# Tuning a helical minibinder against a Parcubacteria nucleotidyltransferase domain

The target is a polymerase beta nucleotidyltransferase domain-containing protein from the Parcubacteria group, possibly one domain of a longer chain. Its site spans several helices, some strand residues and the loop near the C-terminus, mixing hydrophobic and charged patches.

Target sequence: MPQKLSSQVIKTQLATVLAKHPSVVVAYIFGSYASGGVGPLSDLDLAVYLDYNQVPEQKARQEMIADIRDELVRALKIGENLDLICLNDATPFLLHEIVYKGKIIYNVDDGVRAHFEAQAMGKWLDWKWYDDQFNQAILENINRPILDICQIKQLFSN

Starting design, a 94-residue minibinder with three helices: SPPIDPDDPEDLDYILVAALRELRKVPRDHPNYDPDEHDFHYYRLMDLLAELRQIRAAMAANPRSPENERRFRRLRARIHRALRRAIRFLEKFQ

Predicted structure:
């Protein structure tokens, strides 16, 4: 039977991988692994905050996140059940959810972390008022028939 | 109509928009509705859609760039995983 990874294994392997990346300031675990409701098929949800001064360009942050994710998948041997979120580029909703409901599992600069967390709250409060209008603009009409859940599921059946 | 290819950047954008529309349809009074779980999937897919549109713009500006093709392949894998998770959530409402 599949088993969830232990918190100690996650902390140990995460620290080993993240120590190779000096721009990583703090990492959070969130979702079912943070809340303790993990079943055998639960995904591991991780997020990192990168030092903006070391990695100011979004493209570079995207590439670093992809590298770190690949390294973690190899180190933890969990296959496709890992998600890694870059907090620098996340929507304010995700930022708020992860920062205030997640657990810190890696932290190399508590002053930078505290400042980041304070900024995240301010961004979430400002964004919350305009959320529905911004989402409508992003989900523009398309010239193709609307897919339903059954059709979407079939595209990923293999 | 032409087959939809989840490995194609334009078709993947279309699939993400469709999944987001399905998430918007979930009735909030359904017994399986958890607002935190719903909003996580919704905003995770929104973030990935924004990243996809940035990479699609880069690919349009520099067709056949090996760097941008690699960036897309890595993003595609992350999108496919997030879509499968969102589909599992949506199935609770079928």
């Amino acid at each position: 039977m599949p088993q969830k990874l232990s918190s100690q294994v996650i902390k140990t392997q995460l620290a080993t991988v993240l120590a190779k990346h000096p721009s990583v300031v703090v990492a959070y675990i969130f979702g079912s692994y943070a809340s303790g409701g993990v079943g055998p098929l639960s995904d591991l949800d991780l997020a990192v905050y990168l030092d903006y001064n070391q990695v100011p360009e979004q493209k570079a942050r995207q590439e670093m996140i992809a590298d770190i994710r690949d390294e973690l998948v190899r180190a933890l041997k969990i296959g496709e059940n890992l998600d890694l979120i870059c907090l620098n580029d996340a929507t304010p909703f995700l930022l708020h959810e992860i920062v205030y409901k997640g657990k810190i599992i890696y932290n190399v600069d508590d002053g930078v972390r505290a400042h980041f967390e304070a900024q995240a709250m301010g961004k979430w409060l400002d964004w919350k008022w305009y959320d529905d209008q911004f989402n409508q603009a992003i989900l523009e009409n398309i010239n193709r028939p609307i897919l339903d859940i059954c059709q979407i599921k079939q595209l990923f059946s293999n | 109509s032409p087959p939809i290819d989840p490995d194609d950047p334009e078709d993947l954008d279309y699939i993400l928009v469709a999944a987001l529309r399905e998430l918007r349809k979930v009735p909030r009074d359904h017994p399986n509705y958890d607002p935190d779980e719903h909003d996580f999937h919704y905003y995770r897919l929104m973030d990935l859609l924004a990243e996809l549109r940035q990479i699609r713009a880069a690919m349009a500006a520099n067709p056949r760039s090996p760097e941008n093709e690699r960036r897309f392949r890595r993003l595609r894998a992350r999108i496919h995983r997030a879509l499968r998770r969102a589909i599992r959530f949506l199935e609770k409402f079928q």

All structures and binding effects here were computed, and none was tested experimentally. Each variant was built from and compared with the reference, meaning the best design up to that point. Mutated residues always belong to the binder.

## Contacts along helices 1 and 2

The first variant was Ile15→Met/Arg21→Leu/Leu49→Asn. In helix 1, Ile15 lay against target Leu155 and Phe156, and Arg21 hydrogen-bonded to the target's Leu139 backbone. Leu49, in helix 2, grazed target Ile138. In the model, these mutations left the binder worse at binding. Met15 kept its partners and Leu21 met target Leu139 and Ile146, but the hydrogen bond disappeared and Asn49 made no lasting contact. Nearby packing also thinned, so the cost may have been shared.

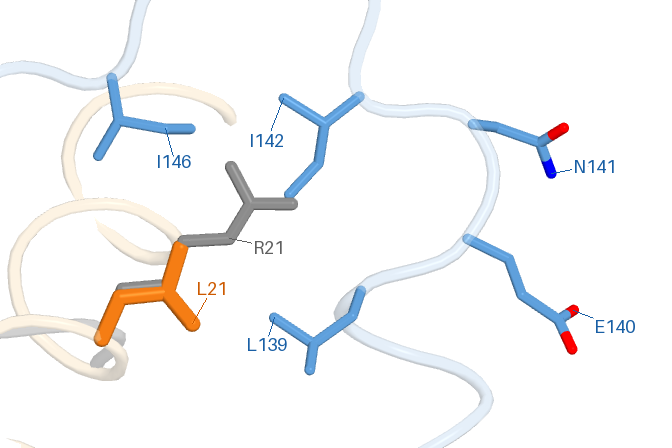
Arg21→Leu near target Leu139, Ile142 and Ile146, with the old side chain gray, the new one orange and the target blue. Each close-up shows one of several predicted models, with close polar atoms joined by dashes; the discussion ignores those that don't recur across predictions.

Next came Asp39→Ala/Glu51→Tyr in helix 2, where the old residues touched target Phe93 and Gln62, respectively. The resulting binder was predicted to be about as tight as the reference, which stayed. Ala39 still reached Phe93, suggesting that the carboxylate was dispensable. Tyr51 added target Gln58, perhaps offset by the hydrogen bonds that binder Gln54 and Arg71 lost to Gln62.

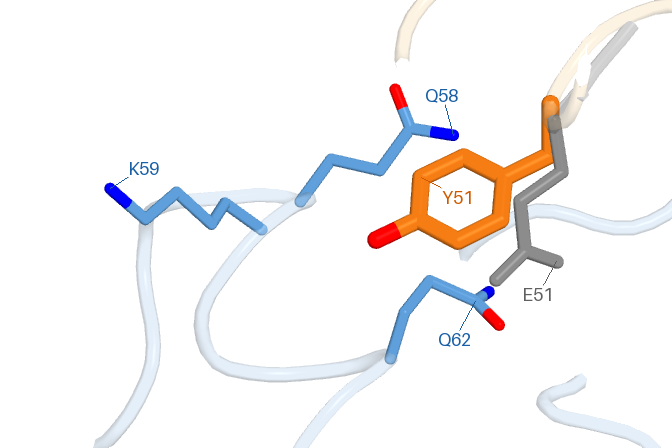
Glu51→Tyr beside target Gln58, Lys59 and Gln62.

Ala18→Ser/Glu22→Asn changed helix 1, where Ala18 touched target Leu147 and Ile152, and Glu22 touched target Asp148 and Ile149. For predicted binding, the pair was superior and became the reference. Both new side chains hydrogen-bonded to the Leu147 backbone. Small polar groups probably suited this exposed loop backbone, and removing an acid beside Asp148 may have helped, though neither mutation was tried alone.

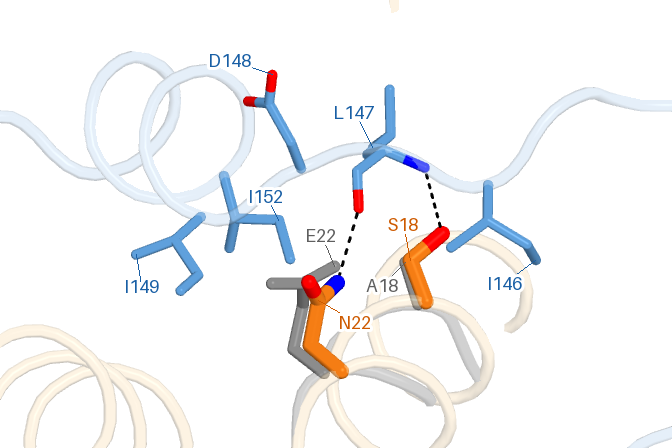
Ala18→Ser/Glu22→Asn along target Ile146 to Ile149 and Ile152.

Tyr42→Phe removed the hydroxyl from a helix 2 ring resting on target Asn135. Modeled binding appeared essentially unchanged, and Tyr42 stayed. Phe42 kept Asn135 and also reached target Leu139, so the hydroxyl seemed to contribute little.

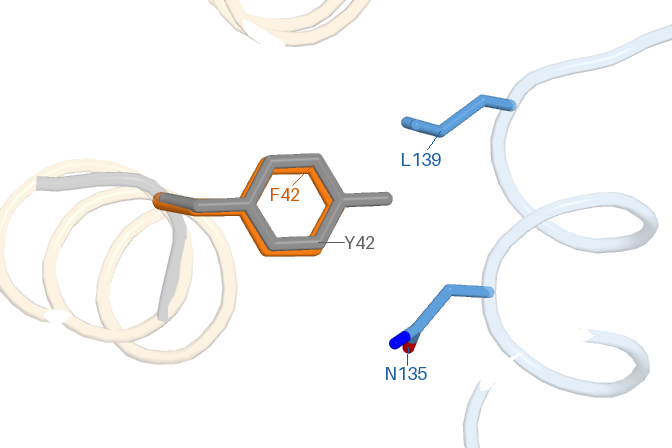
Tyr42→Phe next to target Asn135 and Leu139.

Arg21→His/Asp39→Gly/Glu51→Phe revisited familiar positions. In the reference, Arg21 lay against target Leu139 and Ile146, Asp39 against target Phe93, and Glu51 against target Gln62. This variant was predicted to bind more tightly and became the reference. His21 combined the old packing with a hydrogen bond to the Leu139 backbone, which leucine could not offer. Gly39 only skimmed Phe93, while Phe51 touched Gln62 and target Asp89. Histidine's dual role was a plausible contributor, but the credit could not be divided.

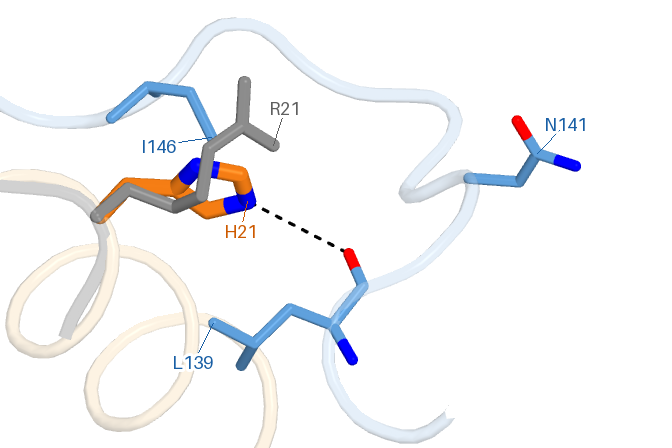
Arg21→His beside target Leu139, Asn141 and Ile146.

In Tyr14→Asp/Asp47→Tyr, the old helix 1 tyrosine covered target Ile142, Arg144, Pro145 and Leu147 and hydrogen-bonded to the Pro145 backbone. Asp47, in helix 2, touched target Ala90 and Thr91 and bonded to the latter's backbone. The computed binding was inferior to the reference's. Asp14 found the backbone of target Asn143 and Arg144 but abandoned Pro145 and Leu147. Tyr47 bonded to the target's Cys86 backbone instead, and binder Arg85 lost its salt bridge to target Asp83. The new bonds apparently did not repay those losses.

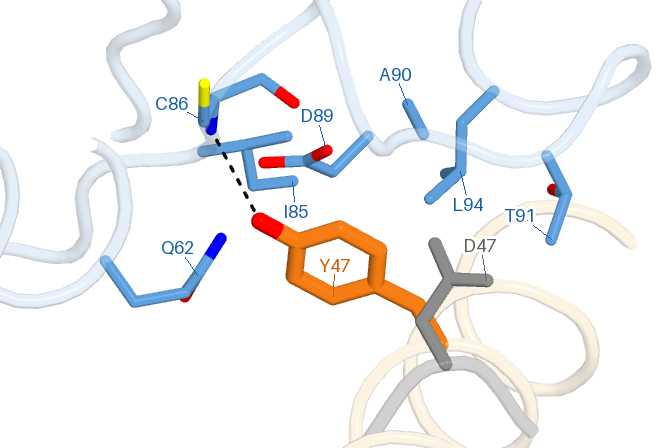
Asp47→Tyr among target Ile85, Cys86, Asp89, Ala90, Thr91 and Leu94.

## Helix 3 and the hydrophobic patches

Arg78→Asp reversed the charge of a helix 3 residue that hydrogen-bonded to target Gln62. In the model, this left the binder better at binding, and it was carried forward. Asp78 only brushed target Arg69, while binder Arg71 regained its bond to Gln62. With no firm new contact at position 78, the likely benefit was less positive charge near Arg69 and on an arginine-crowded helix.

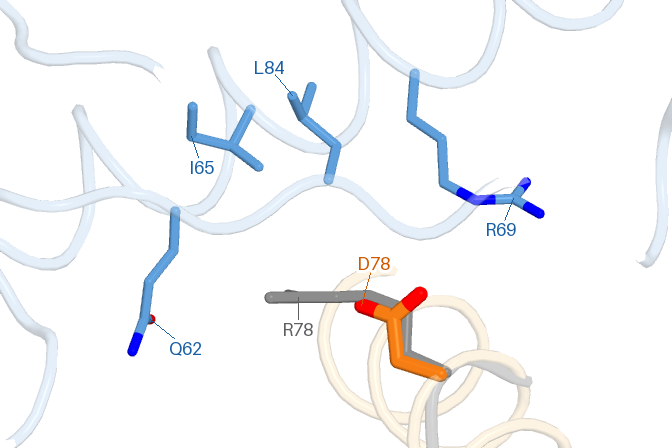
Arg78→Asp near target Gln62, Ile65, Arg69 and Leu84.

Ile15→Ser altered the helix 1 residue nestled against target Leu155 and Phe156. The result was a looser predicted binder than the reference. Ser15 left Phe156 and made only glancing contacts nearby, probably being too small and polar to cover this greasy patch.

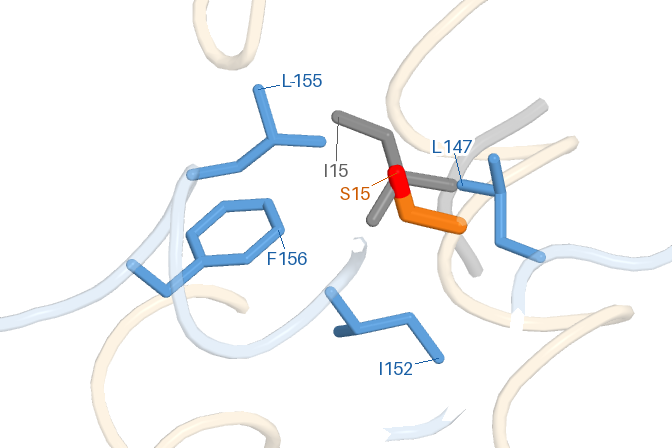
Ile15→Ser facing target Leu147, Ile152, Leu155 and Phe156.

Tyr14→Thr/Leu49→Arg/Arg81→Tyr involved every helix. Tyr14 covered the target loop around Pro145, Leu49 grazed target Ile138 and Leu139, and Arg81 touched target Glu80 and the like-charged Arg69. Predicted binding was far inferior to the reference's. Thr14 held only target Arg144, Arg49 brought positive charge close to that same residue, and binder Asp11 lost its salt bridge there. Tyr81 hydrogen-bonded to target Asp43 and the Leu82 backbone, but disruption around the loop presumably outweighed this.

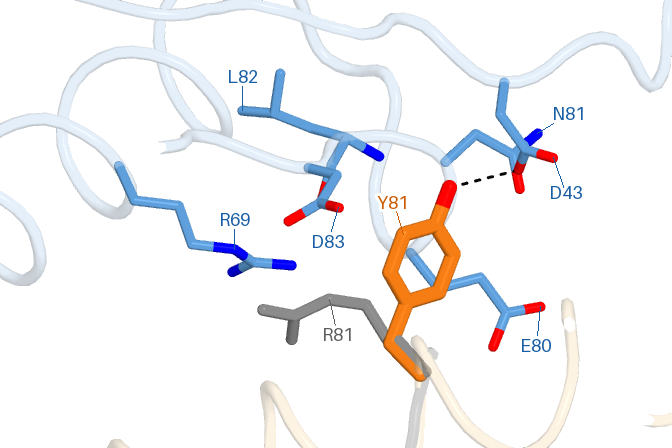
Arg81→Tyr with target Asp43, Arg69 and Glu80 to Asp83.

Tyr43→Ser/Glu67→Ser came next. Tyr43, in helix 2, sat against target Thr91, Phe93, Leu94 and Trp127 and hydrogen-bonded to target Asp131 and Asn135. Glu67, in helix 3, formed a salt bridge with target Lys59. The modeled binder appeared worse at binding. Ser43 retained only Phe93 and Leu94, and Ser67 scarcely reached Lys59. Serine seemed too short for either job, although the separate costs were unknown.

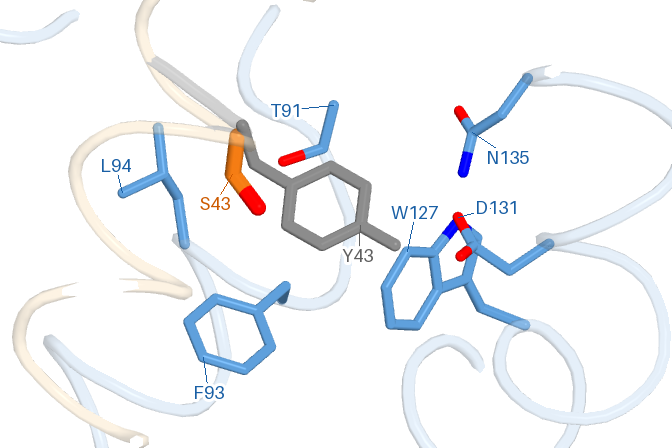
Tyr43→Ser amid target Phe93, Leu94, Trp127, Asp131 and Asn135.

## Charged contacts and the interface rim

In Val17→Thr/Arg44→Ile/Arg71→Lys, Val17 of helix 1 had touched target Leu139 and Ile142. Arg44 of helix 2 paired with target Asp83 and lay along target Ile85 and Leu94. Arg71 of helix 3 rested on target Lys59 and Glu63 and hydrogen-bonded to target Gln62. This binder was predicted to be far looser than the reference. Its position on the target shifted, and none of the new residues held a stable contact. Losing the Asp83 salt bridge was one plausible cause.

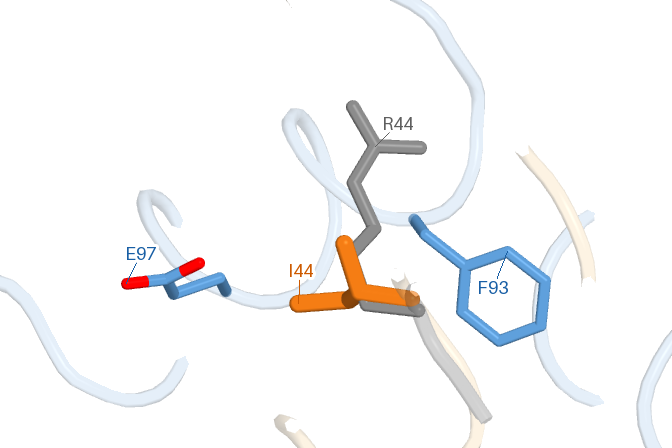
Arg44→Ile with target Phe93 and Glu97, the old binder superimposed on the new pose.

Arg71→Lys was then tried alone, changing the same partner of target Lys59, Gln62 and Glu63. Its computed binding was inferior to the reference's, though less severely. Lys71 hardly reached Gln62 and lost the others. Since the charge was unchanged, the reach and hydrogen-bonding geometry of the guanidinium group probably mattered.

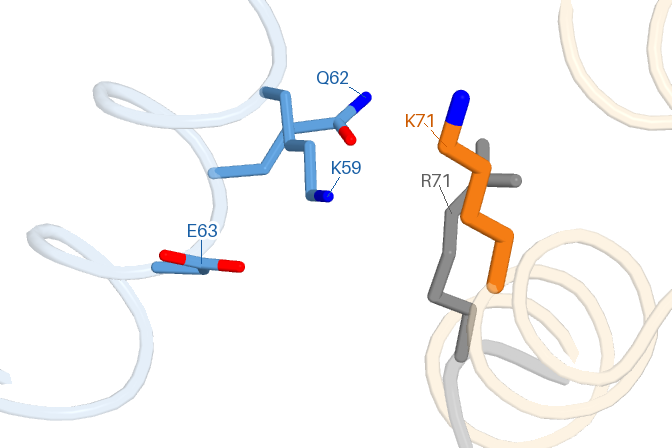
Arg71→Lys beside target Lys59, Gln62 and Glu63.

Phe51→Tyr added a hydroxyl to the helix 2 ring touching target Asp89. The model showed binding neither better nor worse, so Phe51 remained. Tyr51 leaned on target Gln62 instead, apparently an even trade.

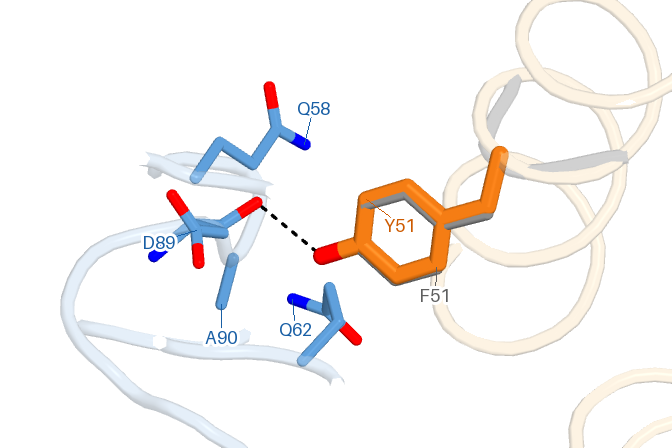
Phe51→Tyr near target Gln58, Gln62, Asp89 and Ala90.

Arg24→Tyr/Leu49→Ile replaced a helix 1 hydrogen bond donor to target Gln136 and a helix 2 residue lightly touching target Ile138 and Leu139. The resulting binder was expected to be far looser than the reference. Neither replacement kept a lasting contact. Binder Leu20 also left Leu139, and binder Tyr43 lost its bond to target Asp131. Altered helix packing may have contributed, as the direct contacts hardly explained so large a drop.

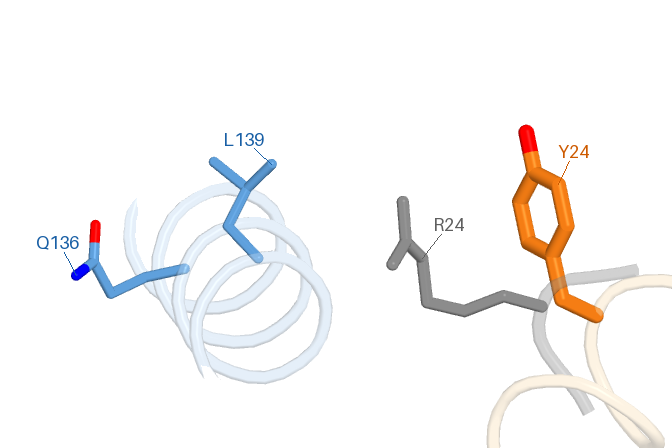
Arg24→Tyr near target Gln136 and Leu139.

Asp11→Gln/Asp47→Ser changed the helix 1 acid paired with target Arg144 and the helix 2 acid bonded to the target's Thr91 backbone. Predicted binding was inferior to the reference's. Gln11 merely grazed Arg144, and Ser47 made only faint contact with Thr91 and target Leu94. Both carboxylates probably had useful roles, but they were not separated.

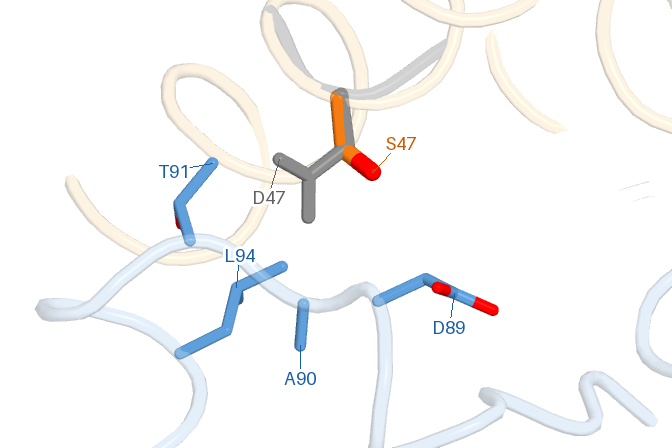
Asp47→Ser beside target Asp89, Ala90, Thr91 and Leu94.

## The complete interface

The best design carried Ala18→Ser/Arg21→His/Glu22→Asn/Asp39→Gly/Glu51→Phe/Arg78→Asp. It was predicted to bind far better than the starting design, with a confidently modeled interface.

Final sequence: SPPIDPDDPEDLDYILVSALHNLRKVPRDHPNYDPDEHGFHYYRLMDLLAFLRQIRAAMAANPRSPENERRFRRLRADIHRALRRAIRFLEKFQ

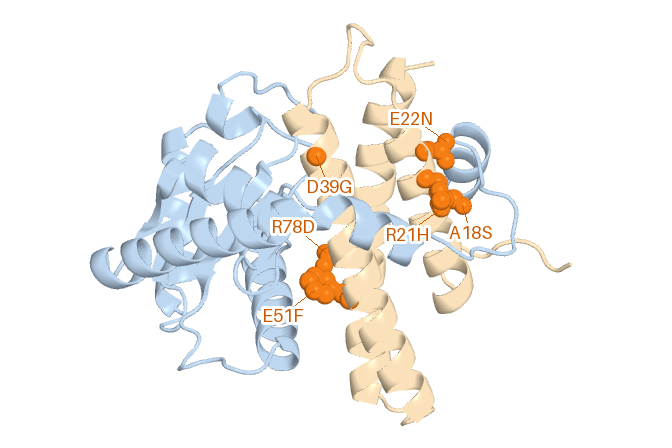
The final complex, with the target pale blue, the binder pale orange and side chains changed from the start as orange spheres.

## What this target wants

On binder helix 1, the predictions favored a hydrophobic residue at 15 against target Leu155 and Phe156, and tyrosine at 14 over the target's loop. They also favored Ser18, His21 and Asn22, which hydrogen-bonded to that loop's backbone, and retaining Asp11 opposite target Arg144.

On helix 2, the favored designs kept Tyr43 for packing and hydrogen bonding, Arg44 against target Asp83, and Asp47 at the target's Thr91 backbone. Binder positions 42 and 51 accepted either phenylalanine or tyrosine, and 39 tolerated small residues. On helix 3, the predictions preferred arginine over lysine at 71 and aspartate over arginine at 78.

The modeled results argued against shrinking the large anchoring side chains, breaking established salt bridges or adding positive charge near target Arg144. Binder Leu49 also deserved caution, since every variant that changed it fared worse, although always alongside other mutations.